Designing a minibinder for ribosome hibernation promoting factor

The target is ribosome hibernation promoting factor from Pseudomonadota, a protein that helps keep idle ribosomes dormant. The site is a largely helical surface rich in arginine and lysine, with some exposed hydrophobic side chains and neighboring strands and a loop.

Target sequence: MQILVTGKHFDVTQATHQHITEKLKRLGRYMDDSASAHVVLQLEKARCLAEGTITAKGTRLHASAETKDMYSAIDSMAIKIERQVLKHKNKISSHHRDEDALKIKEET

Starting binder, 78 residues: SEFDQLEDDLDDFVDILDDPRKMRRLEEFGDEFAQFHAREAARMYSELVDARDEETEETRRIYRRFRRGLRAMRRMLQ

A model of the two together, with the target as the first chain:
């Protein structure tokens, strides 16, 4: 899975990029090889925002988290996406396609 | 089975992470104990997701630790 990390108005450190990569690469076992991730990080004085979007064949997942610590924001965002992936996997294994379920999850 | 509540417990954990007011309360509770339990639950979540199709003594031990962390977080939010 290809992972792009963007920092709004700041440079993302190699350590932060590696942390995001470690948290998201574990999703590769549940997703197609064509899957890609874009993580946007934003710093506001006392708050850190991490937004993740994963695009795969016919699927788009999104989550965000805002905390006072950047690594906590990244971890929370990654867990929210992972939960969506797992619930999507369970739906696929129980039946066929289900684009409606993914659309419902986009609002969380 | 000890794992009957697993999916509900995972949902409860993610619901806490997805609620900005609950997350701010945990941050403002403010001691290393509260932060430790939130981080412990997050780490255990990842291990449980990886192993949930295998009910072994190791996965049961991990799930018990996860539940302890989740209960601690719930108590802090009450």
């Amino acid at each position: 899975m290809q992972i792009l990390v963007t920092g709004k108005h700041f440079d993302v450190t190699q350590a932060t990029h590696q942390h995001i990569t470690e948290k998201l690469k574990r999703l590769g076992r549940y997703m197609d090889d064509s899957a890609s991730a874009h993580v946007v990080l934003q710093l506001e004085k006392a708050r850190c925002l991490a937004e993740g979007t994963i695009t795969a064949k016919g699927t788009r997942l999104h989550a965000s988290a805002e905390t006072k610590d950047m690594y906590s924001a990244i971890d929370s965002m990654a867990i929210k996406i992972e939960r969506q992936v797992l619930k999507h996997k369970n739906k696929i294994s129980s039946h066929h396609r289900d684009e409606d379920a993914l659309k419902i999850k986009e609002e969380t | 089975s000890e794992f009957d509540q697993l999916e509900d417990d995972l949902d409860d954990f993610v619901d806490i992470l997805d609620d900005p007011r609950k997350m701010r309360r945990l941050e403002e509770f403010g001691d290393e104990f509260a932060q430790f339990h939130a981080r412990e639950a997050a780490r255990m979540y990842s291990e449980l997701v990886d192993a949930r199709d295998e009910e072994t003594e190791e996965t049961r031990r991990i799930y018990r630790r996860f539940r302890r962390g989740l209960r601690a977080m719930r108590r802090m939010l009450q």

All structures and binding effects here are computed, and none has been tested experimentally. Each mutant is made from the incumbent, the best binder so far, and its substitutions carry forward only if it takes that place.

How does D11E with L17D and R39L fare against the starting design? Binder D11 forms salt bridges with target R83 and K87, binder L17 rests against target S76 and I79, and binder R39 pairs with target D69. The mutant is predicted to fare far worse, with no reliable placement. Putting a charge beside isoleucine is a plausible cause, though any of the three could contribute.

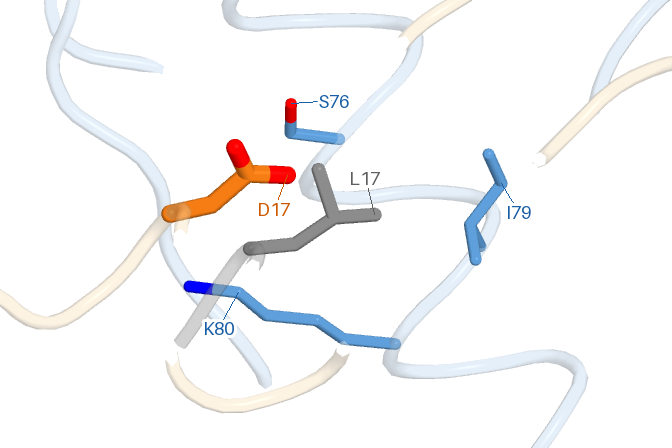
L17D is overlaid on the earlier pose, with the old side chain gray, the new one orange, and target S76, I79 and K80 blue. Only one of the repeated predictions is pictured each time, with dashes for its possible hydrogen bonds; only those that persist from model to model count as bonds in the text.

Gain, loss or no change from D11K alone, at the aspartate bridging target R83 and K87? A predicted loss. The model finds no convincing complex, probably because lysine turns attraction to two positive residues into repulsion.

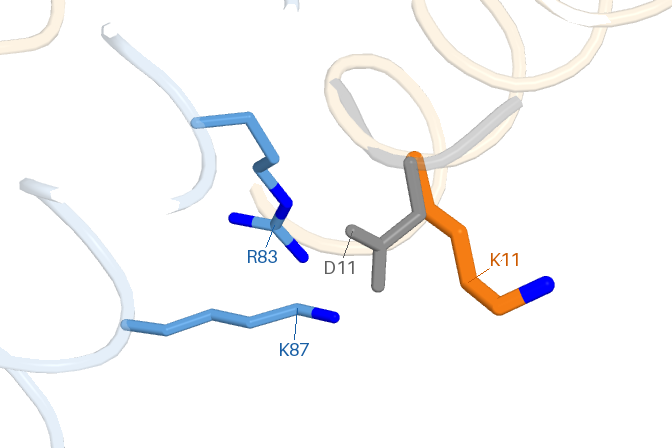
D11K is shown with target R83 and K87.

Would L10V, E27D and Y45K strengthen the grip? Binder L10 touches target R83, binder E27 engages target R47, T67 and K68, and binder Y45 lies against target I79 and E82. No, the modeled grip weakens greatly, and the pose becomes uncertain. The two shortened side chains may not reach their partners, and lysine lacks tyrosine's broad packing face.

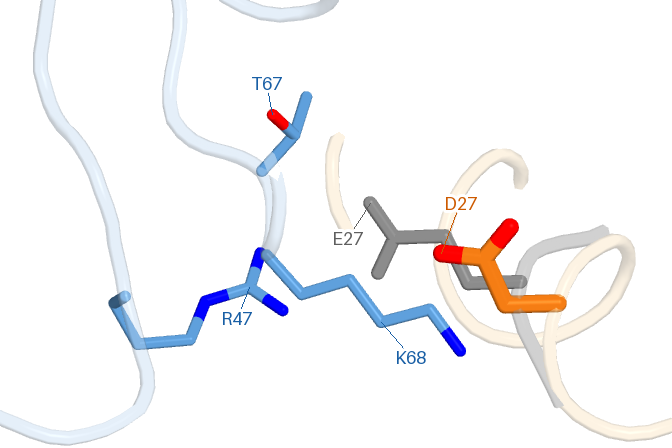
E27D is overlaid on the earlier pose beside target R47, T67 and K68.

Consider E27K, at the glutamate that pairs with target R47 and hydrogen-bonds to the backbone of target K68. Does it raise, lower or preserve binding? It lowers predicted binding sharply, leaving no dependable pose. Lysine likely repels the arginine and cannot accept that hydrogen bond.

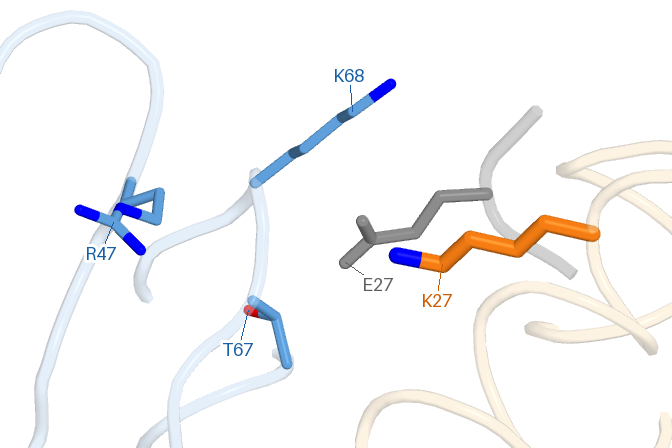
E27K is shown with target R47, T67 and K68.

Would D11T, R39Y and A42F disrupt binding? Binder D11 pairs with target R83 and K87, binder R39 pairs with target D69, and binder A42 grazes target I79. Yes, modeled binding is badly disrupted, with no clear placement. Lost salt bridges or crowding by the new rings could be responsible.

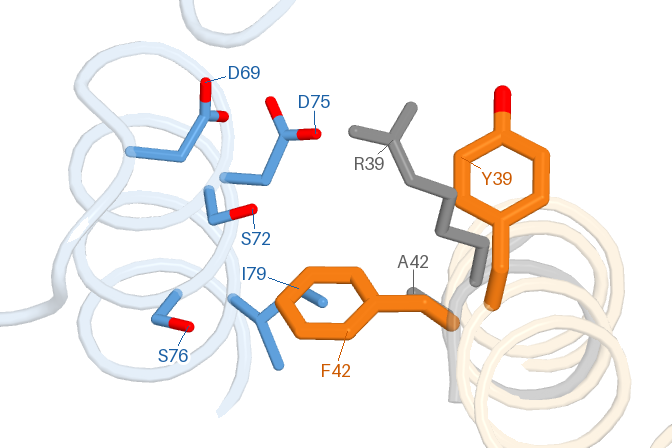
R39Y and A42F are overlaid on the earlier pose near target D69, S72, D75 and I79.

How does F29L, at a helix 2 position without lasting target contact, compare with the incumbent? It is predicted to fare better and becomes the incumbent. Leucine makes no lasting contact either, so direct interactions do not explain the gain.

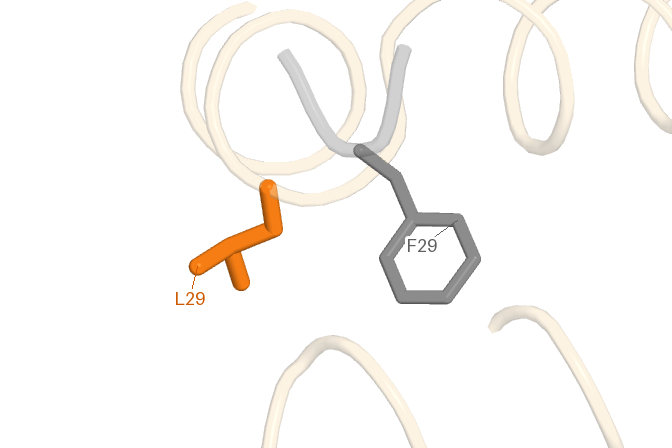
F29L is shown, with no target residue close enough to draw.

Gain, loss or no change from E27R with A42L? Binder E27 still holds target R47 and the K68 backbone, while binder A42 brushes target D75 and I79. A large predicted loss, without a trustworthy pose. The charge reversal echoes E27K, although leucine's bulk may also matter.

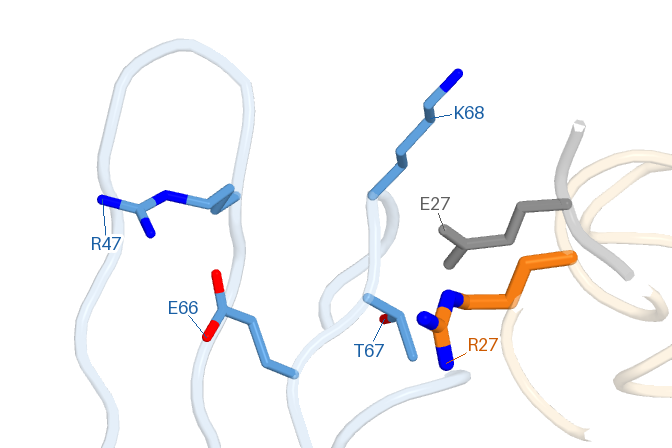
E27R is shown with target R47, E66, T67 and K68.

Would H37I, at a helix 3 histidine with no persistent target contact, strengthen the grip? No, predicted binding stays roughly level, and the incumbent stays. Isoleucine also sits off the interface. Hydrogen bonds appear from binder S46 and R52 to target R26 and N90, respectively, apparently to little effect.

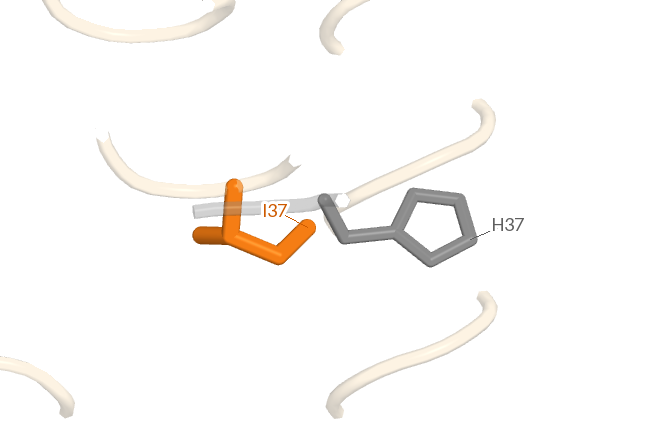
H37I is shown, with no target residue within drawing range.

Consider Y45F with S46R, where the tyrosine lies against target I79, E82 and R83 and the serine shares a backbone hydrogen bond with target R26. Do they raise, lower or preserve binding? They roughly preserve it in the model and are not kept. Phenylalanine retains the packing, suggesting the hydroxyl is dispensable. Arginine adds packing against target R26 but approaches positive target K23, perhaps canceling any benefit.

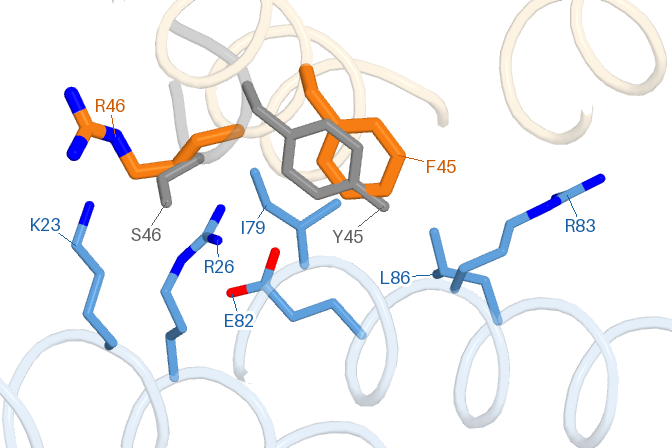
S46R and Y45F are shown with target K23, R26, I79, E82 and R83.

Would Q35G with A38M disrupt binding? Binder Q35 only skims target K68, and binder A38 has no regular partner. No, predicted binding improves, and both substitutions carry forward. Neither new residue touches the target consistently, leaving the reason unclear.

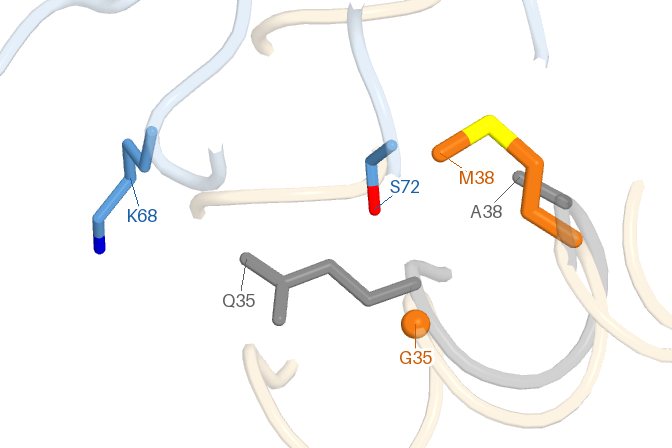
Q35G and A38M are shown with target K68 and S72.

How does A42S fare, at the alanine just grazing target I79? It fares better in the prediction and is adopted. Serine makes the same faint contact. A small hydroxyl may suit the polar surroundings, but no new interaction demonstrates this.

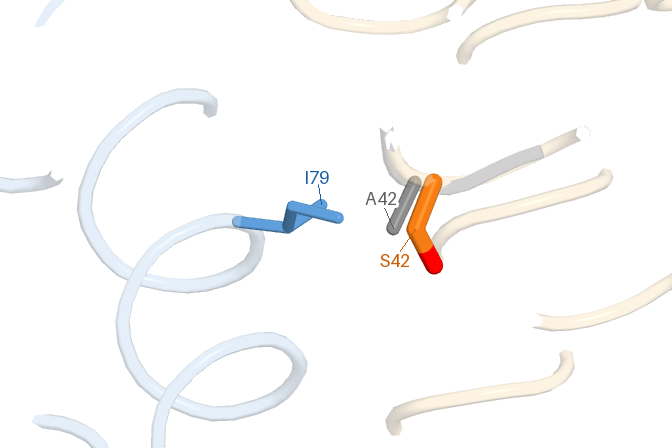
A42S is shown beside target I79.

Gain, loss or no change from G35Q, restoring glutamine where glycine has no stable contact? A predicted loss. Glutamine finds no steady partner either. Elsewhere, binder E7 replaces binder D15 in pairing with target R83, and binder D11 regains target K87, a trade that does not clearly explain the loss.

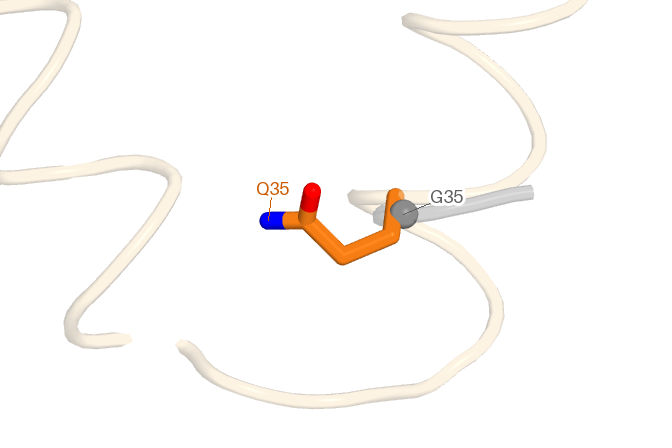
G35Q is shown, with no target residue near enough to include.

Would M23N, E27G and Y45F strengthen the grip? Binder M23 brushes target T67, binder E27 holds target R47, T67 and K68, and binder Y45 covers target I79 and E82. No, the computed grip is far weaker. The pose shifts, and phenylalanine still packs, but binder positions 23 and 27 lose contact. Given E27K, the missing glutamate is the likeliest cause.

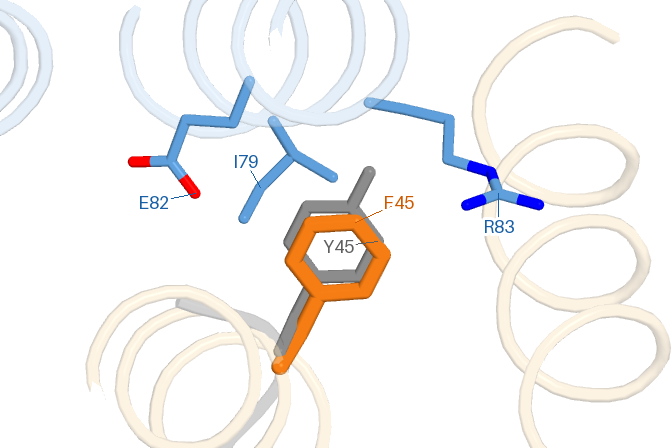
Y45F is shown with target I79, E82 and R83, the old binder overlaid on the new pose.

Consider D11E, M23F and V49A, whose original residues respectively pair with target R83, skim target T67, and touch target E82 and L86. Do they raise, lower or preserve binding? Predicted binding falls steeply, and no pose is convincing. Alanine may leave a gap against the target's leucine, while the longer acid or the ring may fit poorly.

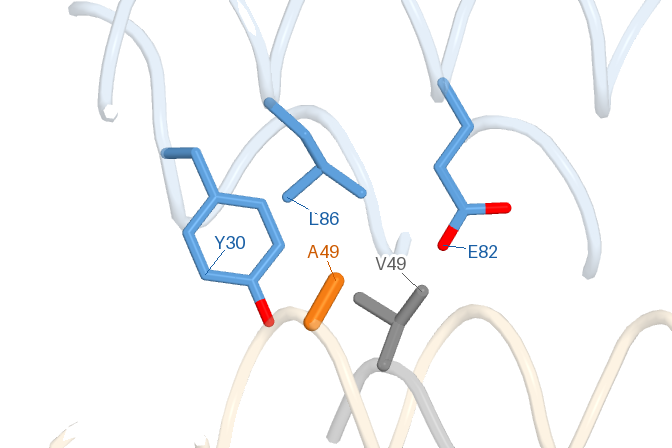
V49A is shown with target Y30, E82 and L86.

Would D15N, L17K and V49I disrupt binding? Binder D15 pairs with target R83, binder L17 meets target I79 and K80, and binder V49 contacts target E82 and L86. Yes, severe disruption is predicted, with the placement unresolved. As with L17D, a charge beside target I79 is suspect, though neither substitution is tested alone.

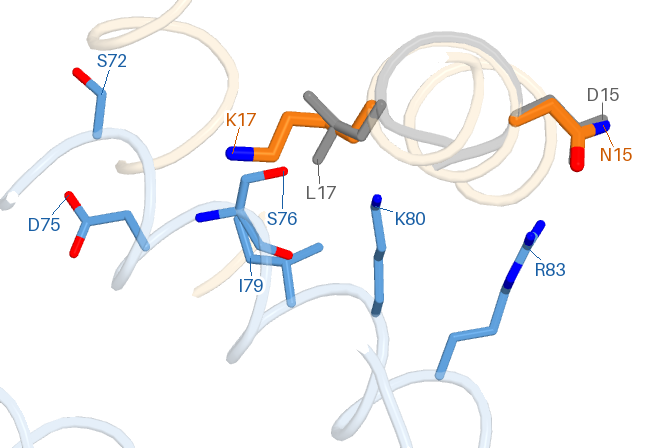
L17K and D15N are overlaid on the earlier pose near target S76, I79, K80 and R83.

How do F33V, S42A and R52I fare together? Binder F33 lacks steady contact, binder S42 grazes target I79, and binder R52 brushes target L86 and N90. They are predicted to fare about as well as the incumbent, which stays. The new residues make faint contact at most, and target R83 trades binder D15 for binder E7 and L10. Since A42S helped, the other substitutions may offset its reversal.

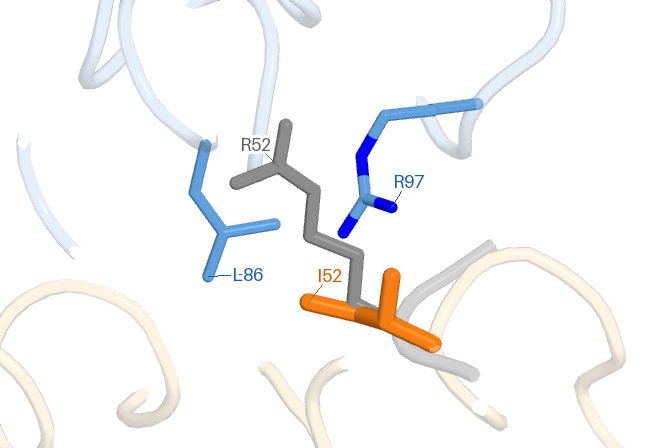
R52I is shown with target L86 and R97, the old binder overlaid on the new pose.

Gain, loss or no change from V14L with M23Q? Binder V14 nestles against target K80 and R83, and binder M23 lightly touches target T67. A large computed loss, with no reliable complex. Leucine may be too long for the valine's space, though glutamine could share the blame.

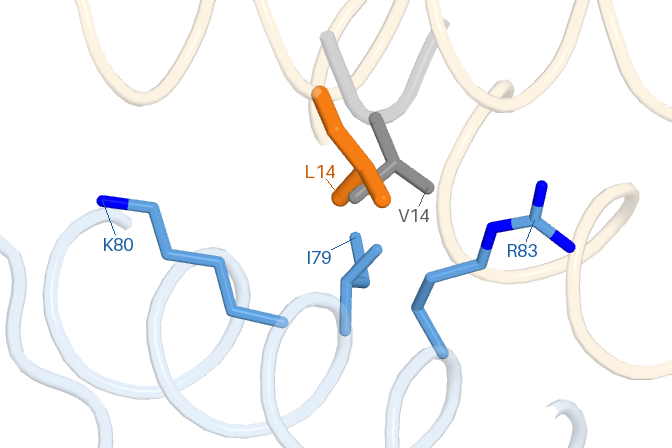
V14L is shown with target I79, K80 and R83.

Would G35Q, H37I and R52I strengthen the grip? Binder G35 and H37 have no regular partners, and binder R52 skims target L86 and N90. Yes, predicted binding strengthens greatly, and all three are kept. The pose shifts, binder Q35 settles against target D69, and target R83 again trades binder D15 for binder E7 and L10. Neither isoleucine makes lasting contact. Removing a positive charge near this basic surface may help, but each substitution has appeared before without a gain, so the benefit seems to depend on context.

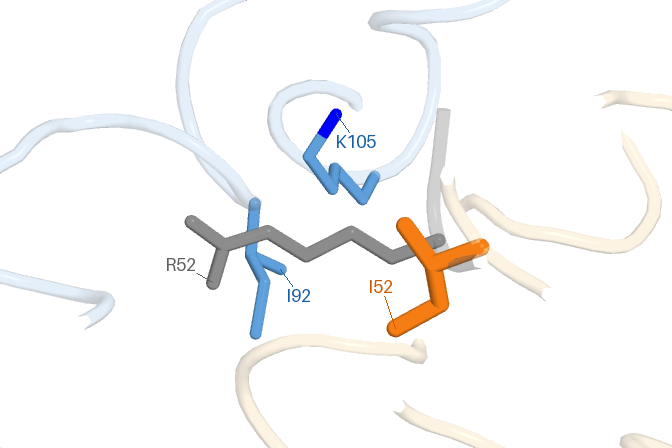
R52I is shown with target I92 and K105, the old binder overlaid on the new pose.

Consider L6Y, F13R and Y45R. Binder L6 has no steady partner, binder F13 and Y45 both cover target I79, and the tyrosine also engages target E82 and the R83 backbone. Does the mutant raise, lower or preserve binding? It lowers expected binding drastically, leaving no credible pose. The two arginines probably spoil hydrophobic packing while adding repulsion.

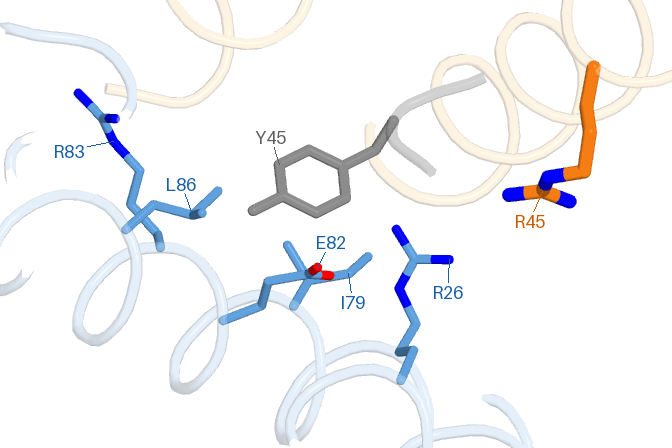
Y45R is overlaid on the earlier pose near target R26, I79, E82, R83 and L86.

The best design is therefore the G35Q, H37I, R52I mutant, which differs from the start by F29L, H37I, A38M, A42S and R52I. It is predicted to bind far better than the start, with a confidently modeled interface.

Final sequence: SEFDQLEDDLDDFVDILDDPRKMRRLEELGDEFAQFIMREASRMYSELVDAIDEETEETRRIYRRFRRGLRAMRRMLQ

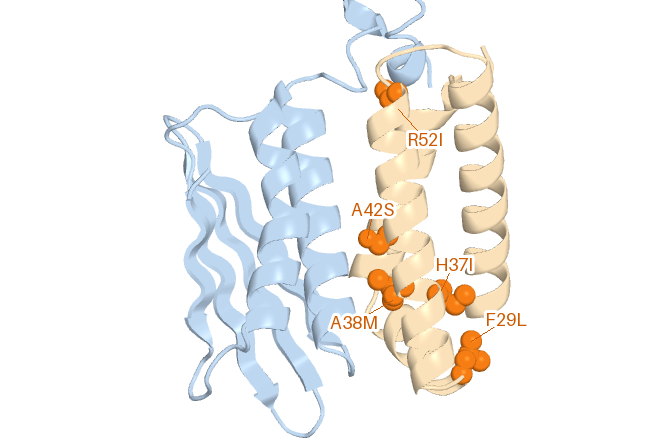
The final complex shows the target in pale blue, the binder in pale orange, and side chains that differ from the start as orange spheres.

The predictions favor acidic side chains facing the target's positive ones. The clearest cases are binder E27 against target R47 and binder D11 against target R83 and K87. In the final model, binder E7, D18, D31 and D50 add further salt bridges.

They also favor uncharged packing: binder F13, L17 and an aromatic ring at 45 around target I79, binder L10 and V14 against target R83, and binder V49 against target L86. On helix 3, binder Q35 and M38 meet target D69 and S72, while small, polar binder S42 hydrogen-bonds to target K23. Positions without direct contact can matter too.

Above all, the predictions argue against reversing the charge at binder positions 11 and 27. Less certainly, because the evidence comes from combined substitutions, they discourage charges at binder positions 13, 17 and 45, and added bulk at 14 or large side chains at 42.